An asparagine on an exposed loop, flanked by a threonine and a glycine, sat in the middle of the site on this target, an FHA domain containing protein from Lentisphaera. The binder was an antibody Fv. All structures and effects described here came from computation, not from experiment.

Target sequence: MKGIKKHRVAFLDIKRLDEQVQTYKLKEGDTIIGRTKDNSIQLAFPNISRHHSKISFSNETYSIEDLESTNGTYVNGISIAKCVLHPNDVIEIGDTHLFYYEREELIS

Starting design: VH: QVQLKESGPGLVAPSQSLSITCTVSGFSLTSYNVHWVRQPPGKGLEWLGVILSDGRTNYNSALMSRVSISKDNSKSQVFLKMKSLQTDDTAMYYCARLALDDDDENYDGDYWGQGTSVTVSS VL: QAVVTQESALTTSPGETVTLTCRSSTGAVRDSRHVNWVQEKPDHLFTGLIGGTSNRAPGVPARFSGSLIGDKAALTITGAQTEDEAIYFCALRHKRELVFGGGTKLTVL

Computed backbone of the complex, before any changes:
Amino acid sequence: MKGIKKHRVAFLDIKRLDEQVQTYKLKEGDTIIGRTKDNSIQLAFPNISRHHSKISFSNETYSIEDLESTNGTYVNGISIAKCVLHPNDVIEIGDTHLFYYEREELIS
Amino acid sequence: QVQLKESGPGLVAPSQSLSITCTVSGFSLTSYNVHWVRQPPGKGLEWLGVILSDGRTNYNSALMSRVSISKDNSKSQVFLKMKSLQTDDTAMYYCARLALDDDDENYDGDYWGQGTSVTVSS
Amino acid sequence: QAVVTQESALTTSPGETVTLTCRSSTGAVRDSRHVNWVQEKPDHLFTGLIGGTSNRAPGVPARFSGSLIGDKAALTITGAQTEDEAIYFCALRHKRELVFGGGTKLTVL
């Protein structure tokens, strides 16, 4: 067998105020971000909508979509409805920053 | 107990600027948005804008060249400034904490200030 | 520019059920999902009744309910009382702006 297969895996480093960074590995399914416990990423604060944003995977890329949140979803300081995520993008939801990046991982 | 109270000048001459202070209690300005709304005599409500918990603002697009909203979180104060007032800016002016999420099981109501009357007249 | 439309006036009687509606020029209200209902009584007394389309504020009588009906939002008063005579505004969110309807004057005779 020749050739080691690689694939890109995406991560979020989640930082809120002075709290320690938490790393979240993105899946190819939907990742819902919001205030309530039924979200994939819970941000349990009053200025976060119950279901605030969604990260989805399509066409080998991750995109973020604002789910009609009260306060909005921001990428690199700009309010978005839906956009493709690129390495080093900074997502802002309330007081939380989510740093998007990619790594290569070996398959097998 | 959540309260909001407006304080403004009452009477303003045409072409001058308006400044109104909204003092809040019972909640943190870093956790909740505050809206400004006005009601001209005998007319309906007109939304002027909002200051979000993070300090970002959104304005009524018809008025955005004349309206500015700011806040001082440590003093629990929100400020409305409007420039170039004319007689049709005569209204009751309100600050309000409005909950706009449709799925929020923790909805504890909307809170309106008493309003402050502003008359624009020479 | 979104326009929010309400009945200008409605008349009802004590004990009757009355429904006020709220429609957006930009589409069906269910796509907005953020409907507030506010009551105005003399002298400029505003009381938030309903937020999030259907969530009744604490202390608001159970006869008030919010819902979606077809392409519109609705405020229903089941068993209207004379003290319900007031002006009722709905508010909708559009492109980060809040848009009030023109208000419905409810008369209870």

Numbering runs sequentially along each chain. Binder residues are marked heavy or light, and all others belong to the target.

In the starting design, the first baseline, that asparagine, Asn71, hydrogen bonded with heavy Asn33 and lay against heavy Leu52. Heavy Arg56 reached Tyr74 and Glu92, aspartates in the third heavy loop met Arg35 and Arg50, and light Arg93 and light Arg96 held the backbone from Glu68 to Thr70.

From what the model said, the first variant, heavy Tyr32Met/Leu52Ala, likely diminished binding greatly. Heavy Tyr32 had rested on Pro46 and heavy Leu52 on Asn71, but the variant could not be placed reliably on the target. Alanine may have been too small to cover Asn71, although the loss of the aromatic ring could also have mattered.

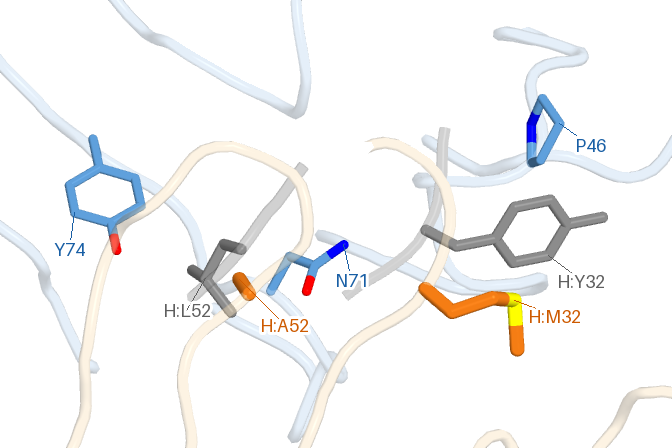
Heavy Tyr32Met/Leu52Ala near Pro46, Asn71 and Tyr74, with old side chains gray, new ones orange and target residues blue. Only one of the repeated predictions is pictured each time, with dashes for its possible hydrogen bonds; the text follows the consensus of the predictions, so the two can differ.

My read on heavy Asp54Asn/Arg56His with light Lys95Arg was a probable gain in predicted affinity. Heavy Asp54 had lacked a steady partner, whereas the asparagine hydrogen bonded to Glu92 and the Gly94 backbone, plausibly because an amide can donate hydrogen bonds and is not repelled by glutamate. Heavy His56 stayed against Tyr74 and exchanged the salt bridge to Glu92 for a hydrogen bond. Light Arg95 made no lasting contact. All three replacements entered the baseline.

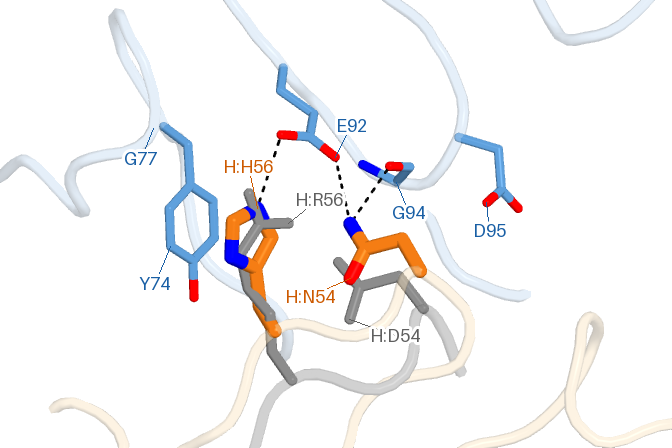
Heavy Asp54Asn/Arg56His beside Tyr74, Glu92 and Gly94.

Once heavy His56Phe and light His34Tyr were in the sequence, predicted affinity was much lower. No dependable complex emerged. Phenylalanine keeps a ring but cannot reproduce histidine's hydrogen bond to Glu92, which is one possible cause. Light His34 had only grazed Glu68, though a larger ring there may also have fitted poorly.

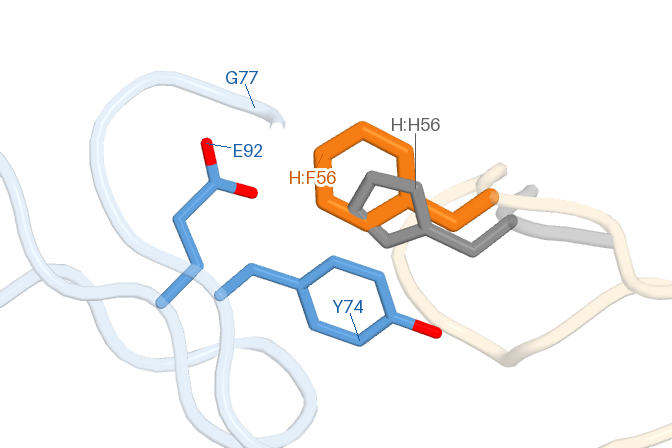
Heavy His56Phe beside Tyr74, Gly77 and Glu92.

Seemingly, the light Arg93Ser/Arg96Thr variant's modelled affinity was far below the baseline's. Light Arg93 had bonded to the Thr70 backbone, while light Arg96 had paired with Asp66 and leaned on Gly72. The variant found no convincing position, perhaps because two short side chains could not reach this loop.

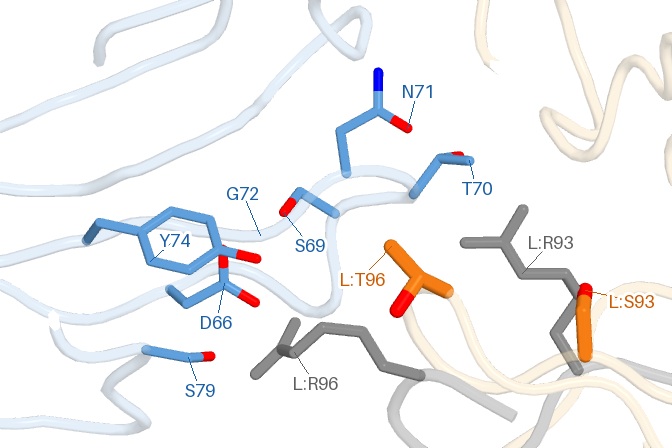
Light Arg93Ser/Arg96Thr near Asp66, Ser69, Thr70 and Gly72.

Heavy Asn58Ser/Leu100Asp was flagged in the prediction as probably looser than the baseline. Serine gave up the faint contact of heavy Asn58 with Tyr74. Heavy Asp100 gained a backbone hydrogen bond to Thr70, which the leucine had only brushed. An added bond need not help, and here it may not have repaid the cost of another charge in an already acidic loop.

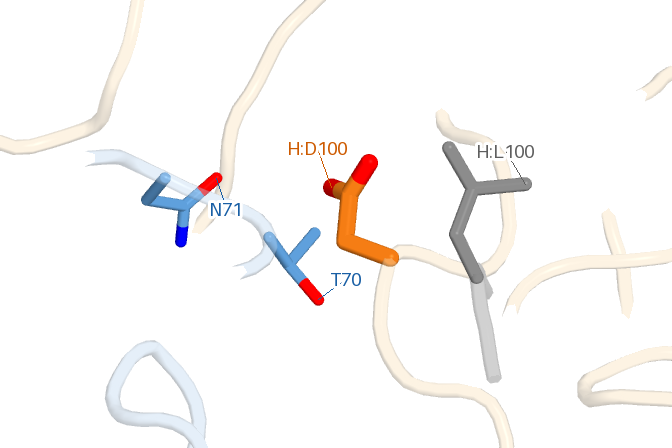
Heavy Leu100Asp next to Thr70 and Asn71.

The variant with heavy His56Arg/Ala99Asn and light Arg93Lys was set against the baseline, and its computed binding was far inferior. Its placement was too uncertain for contacts to be read. Arginine at heavy 56 had been accommodated in the starting design, so suspicion also fell on light Lys93, which might have missed the Thr70 backbone, and on heavy Asn99, where alanine had had no steady target contact.

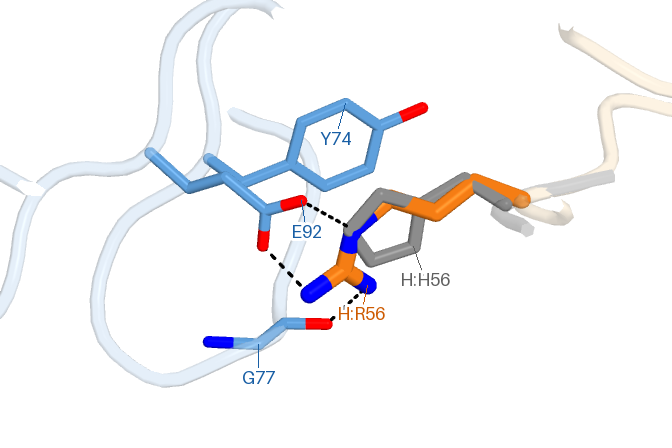
Heavy His56Arg beside Tyr74, Gly77 and Glu92.

According to the model, heavy Asn58His with light Arg96Gln likely enhanced binding. Heavy His58 packed against Tyr74 and hydrogen bonded to it, where asparagine had hardly reached. Light Gln96 surrendered the Asp66 salt bridge but bonded to the backbone of Ser69 and Thr70 and lay against Asn71. Nearby, light Arg95 now engaged Ser79 and the Ile80 backbone. Well-placed neutral groups apparently outweighed a charge pair, and both replacements were carried forward.

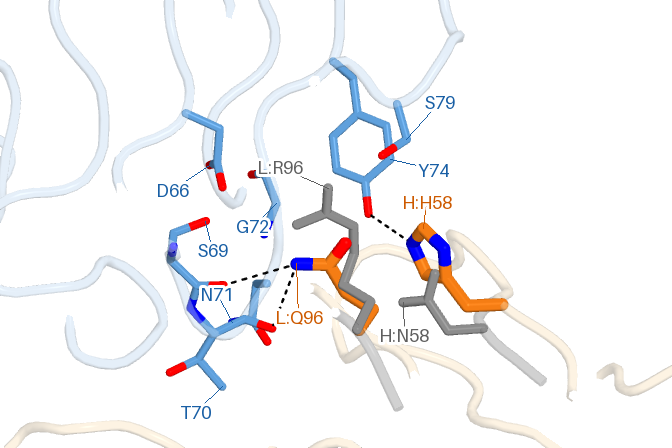
Heavy Asn58His and light Arg96Gln with Asp66, Ser69, Thr70, Asn71 and Tyr74.

My reading of heavy Leu52Ile/Tyr107Lys was a probable gain in modelled affinity. The contacts did not explain it: isoleucine covered Asn71 as leucine had, and heavy 107 had no steady partner before or after. A better fit from the branched side chain or an indirect effect of the lysine was possible. Both joined the baseline.

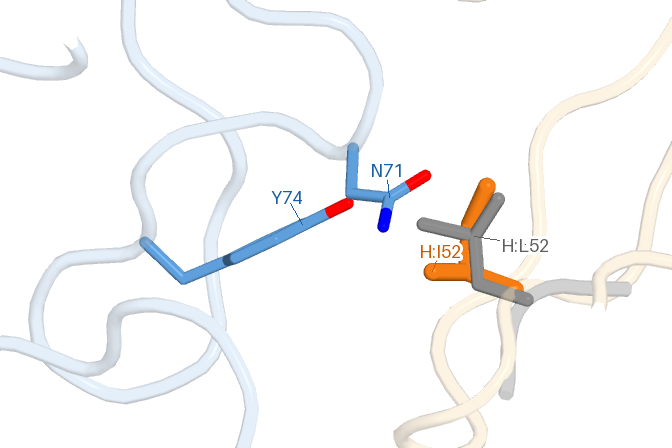
Heavy Leu52Ile next to Asn71 and Tyr74.

With heavy Asn54Asp and light Arg95Gln in the sequence, expected affinity was lower. Heavy Asp54 lost the hydrogen bond to the Gly94 backbone and returned a negative charge to the neighborhood of Glu92 and Asp95. Light Gln95 only skimmed the surface, where arginine had held Ser79, Ile80 and Ala81. Either loss could have been responsible.

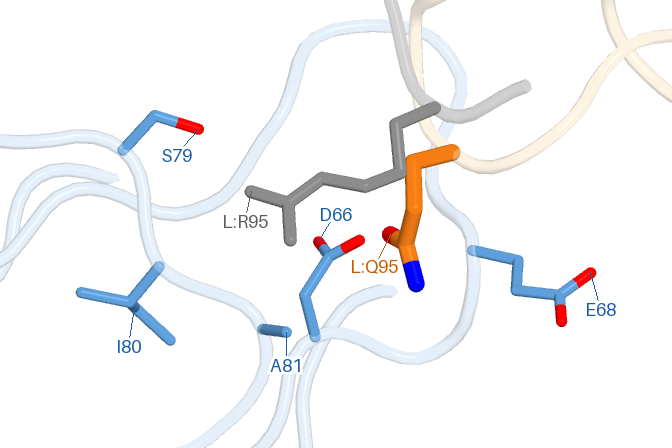
Light Arg95Gln near Ser79, Ile80 and Ala81.

The heavy Asn33Glu/Ser53Gln/Asp103Tyr variant's predicted affinity seemed much lower than the baseline's. Heavy Glu33 lost the hydrogen bond to Asn71, and heavy Gln53 touched Asn47 without bonding as serine had. Heavy Tyr103 dropped what had been only marginal contacts with Arg35 and Arg50. The longer side chains at heavy 33 and 53 probably suited these close polar partners poorly.

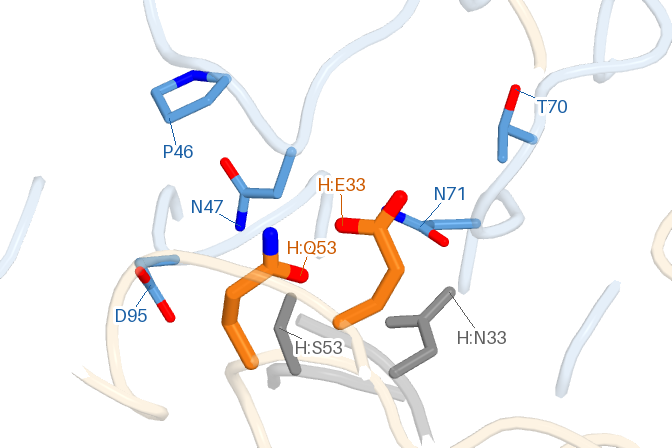
Heavy Asn33Glu/Ser53Gln near Asn47, Thr70 and Asn71.

Heavy Asp101Gly/Glu105Asp was flagged as probably indistinguishable from the baseline in computed binding. Glycine lost the hydrogen bond to Thr70, but neighboring heavy Asp102 picked up Ser49 and the Arg50 backbone, which may have compensated. Heavy 105 stayed out of steady contact. The baseline was kept.

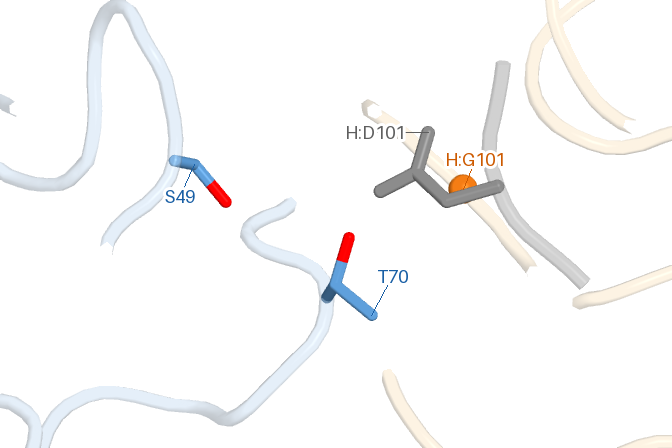
Heavy Asp101Gly beside Ser49 and Thr70.

When heavy Ile52Tyr/Ser53Arg with light Arg95Ser was set against the baseline, its predicted binding proved far inferior. The model could not settle on a complex. Bulky residues may have crowded Asn71 and Asn47, where isoleucine and serine had fitted, while light Ser95 was presumably too short to reach Ser79 and Ile80.

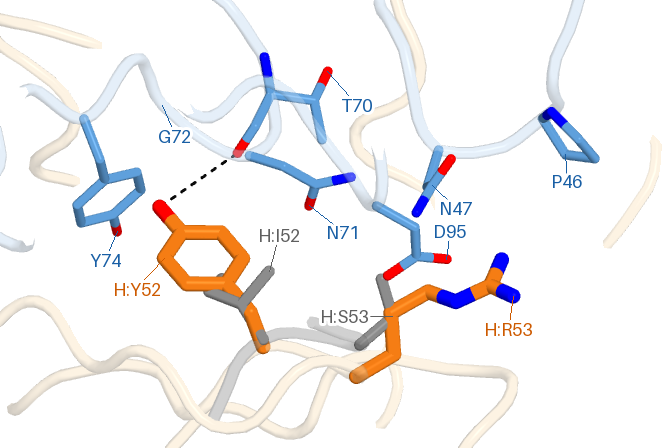
Heavy Ile52Tyr/Ser53Arg near Asn47, Asn71 and Tyr74.

From what the model said, heavy Asn33Asp/His56Tyr likely weakened binding severely. The original residues had hydrogen bonded to Asn71 and Glu92, respectively, and the variant gave no trustworthy arrangement to compare. Aspartate matches asparagine in size but lacks its donor group, and tyrosine may have been too long for the space beside Tyr74 and Gly77.

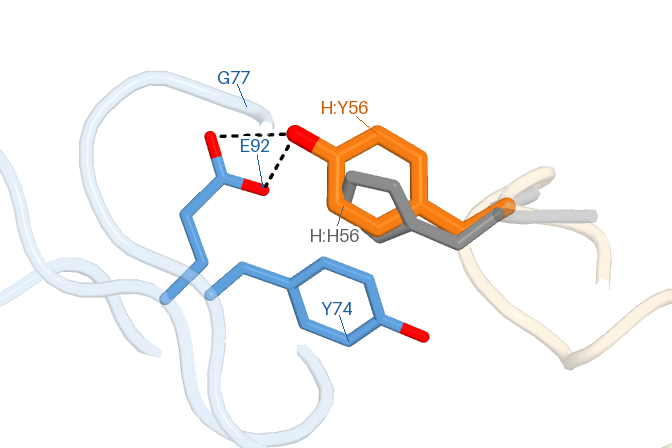
Heavy His56Tyr beside Tyr74, Gly77 and Glu92.

My read on heavy Thr30Leu/Asp101Ser was probably no real difference in predicted affinity. Heavy 30 remained at the fringe, brushing Asn47 instead of Asp95. Heavy Ser101 kept the hydrogen bond to Thr70, suggesting, as glycine had, that this position did not need a charge. Neither replacement was retained.

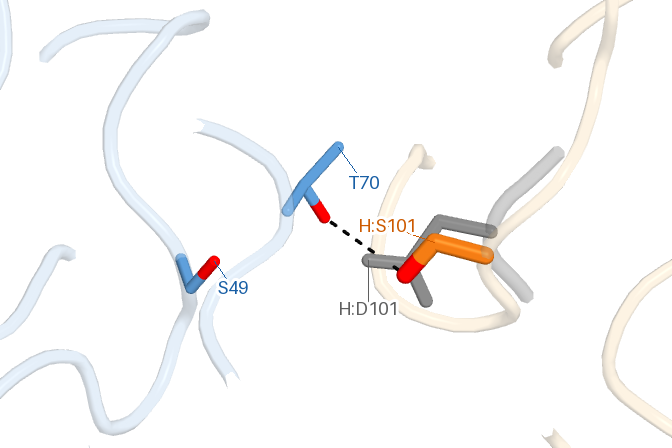
Heavy Asp101Ser beside Ser49 and Thr70.

Once heavy Thr30Val/Glu105Asp and light Arg95Lys were in place, modelled affinity was lower. The heavy positions had little or no contact either way. Light Lys95 kept the positive charge but lost the bonds to Ser79 and the Ile80 backbone. That was the likeliest cause, since arginine's broad, flat tip can span partners that lysine's single amine cannot.

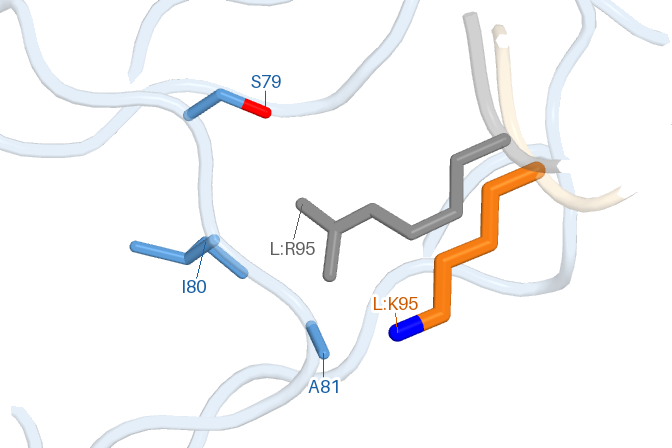
Light Arg95Lys near Ser79, Ile80 and Ala81.

Seemingly, the variant with heavy Asn54Arg/Asp101Tyr and light His34Trp had far lower computed affinity than the baseline. Heavy Arg54 formed salt bridges with Glu92 and Asp95, and light Trp34 settled against Glu68. However, heavy Tyr101 let go of Thr70, heavy Ser53 lost its bond to Asn47, and light Gln96 lost its bond to the Thr70 backbone. The large side chains may have won their contacts by displacing the rest of the interface.

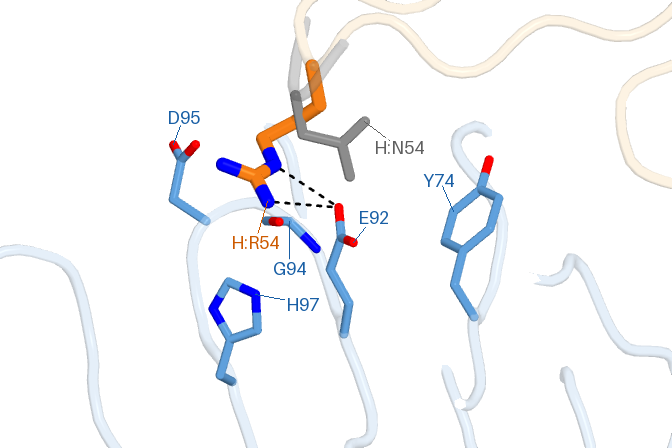
Heavy Asn54Arg near Glu92, Gly94 and Asp95.

Heavy Asn33Met/Asp103Asn was flagged by the model as probably much looser than the baseline. Methionine lay against Thr70 and Asn71 but lacked the hydrogen bond to Asn71, while heavy 103 remained peripheral. As with glutamate and aspartate at heavy 33, the result pointed to a need for the small amide, although that position was never changed alone.

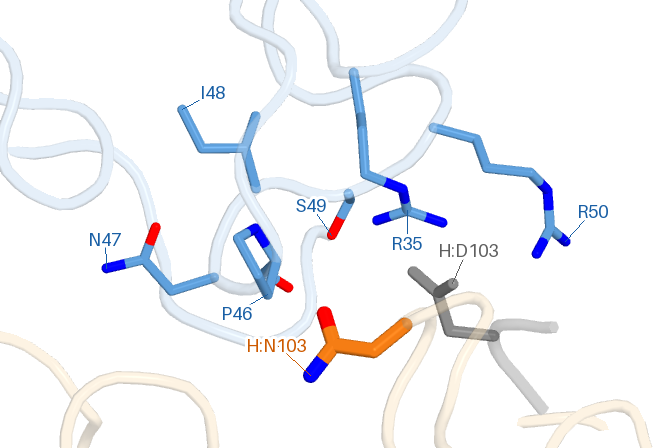
Heavy Asp103Asn near Arg35, Ser49 and Arg50.

The best design overall was the last baseline, carrying heavy Leu52Ile/Asp54Asn/Arg56His/Asn58His/Tyr107Lys and light Lys95Arg/Arg96Gln. It was predicted to bind far better than the starting design, and its interface was modelled with confidence.

Final design: VH: QVQLKESGPGLVAPSQSLSITCTVSGFSLTSYNVHWVRQPPGKGLEWLGVIISNGHTHYNSALMSRVSISKDNSKSQVFLKMKSLQTDDTAMYYCARLALDDDDENKDGDYWGQGTSVTVSS VL: QAVVTQESALTTSPGETVTLTCRSSTGAVRDSRHVNWVQEKPDHLFTGLIGGTSNRAPGVPARFSGSLIGDKAALTITGAQTEDEAIYFCALRHRQELVFGGGTKLTVL

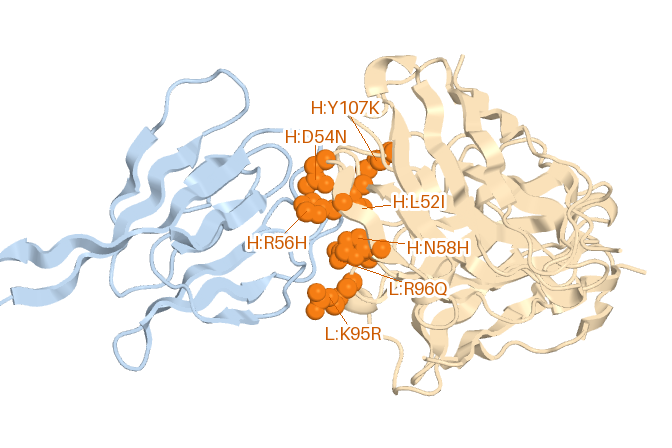
The whole final complex, with the target pale blue, the binder pale orange and side chains that differ from the start as orange spheres.

Against this target, the predictions favored closely fitted hydrogen bonds over added bulk or extra salt bridges, though replacements always came in groups and individual roles remained inferences. Around Asn71 they favored asparagine at heavy 33, a medium aliphatic residue such as isoleucine at heavy 52, and glutamine at light 96 to hold the Ser69 and Thr70 backbone. A small serine at heavy 53 suited Asn47. Around Tyr74, Glu92 and Gly94 they favored compact polar rings, the histidines at heavy 56 and 58, and a neutral amide at heavy 54. Arginine was preferred at light 93 for the loop backbone and at light 95 for Ser79 through Ala81.

Heavy 30 and 105 tolerated change, and heavy 101 accepted small residues. The predictions argued against large side chains at heavy 52 to 54, an acid at heavy 54, phenylalanine or tyrosine at heavy 56, replacing heavy Asn33, and shortening the arginines at light 93 and 95, even to lysine.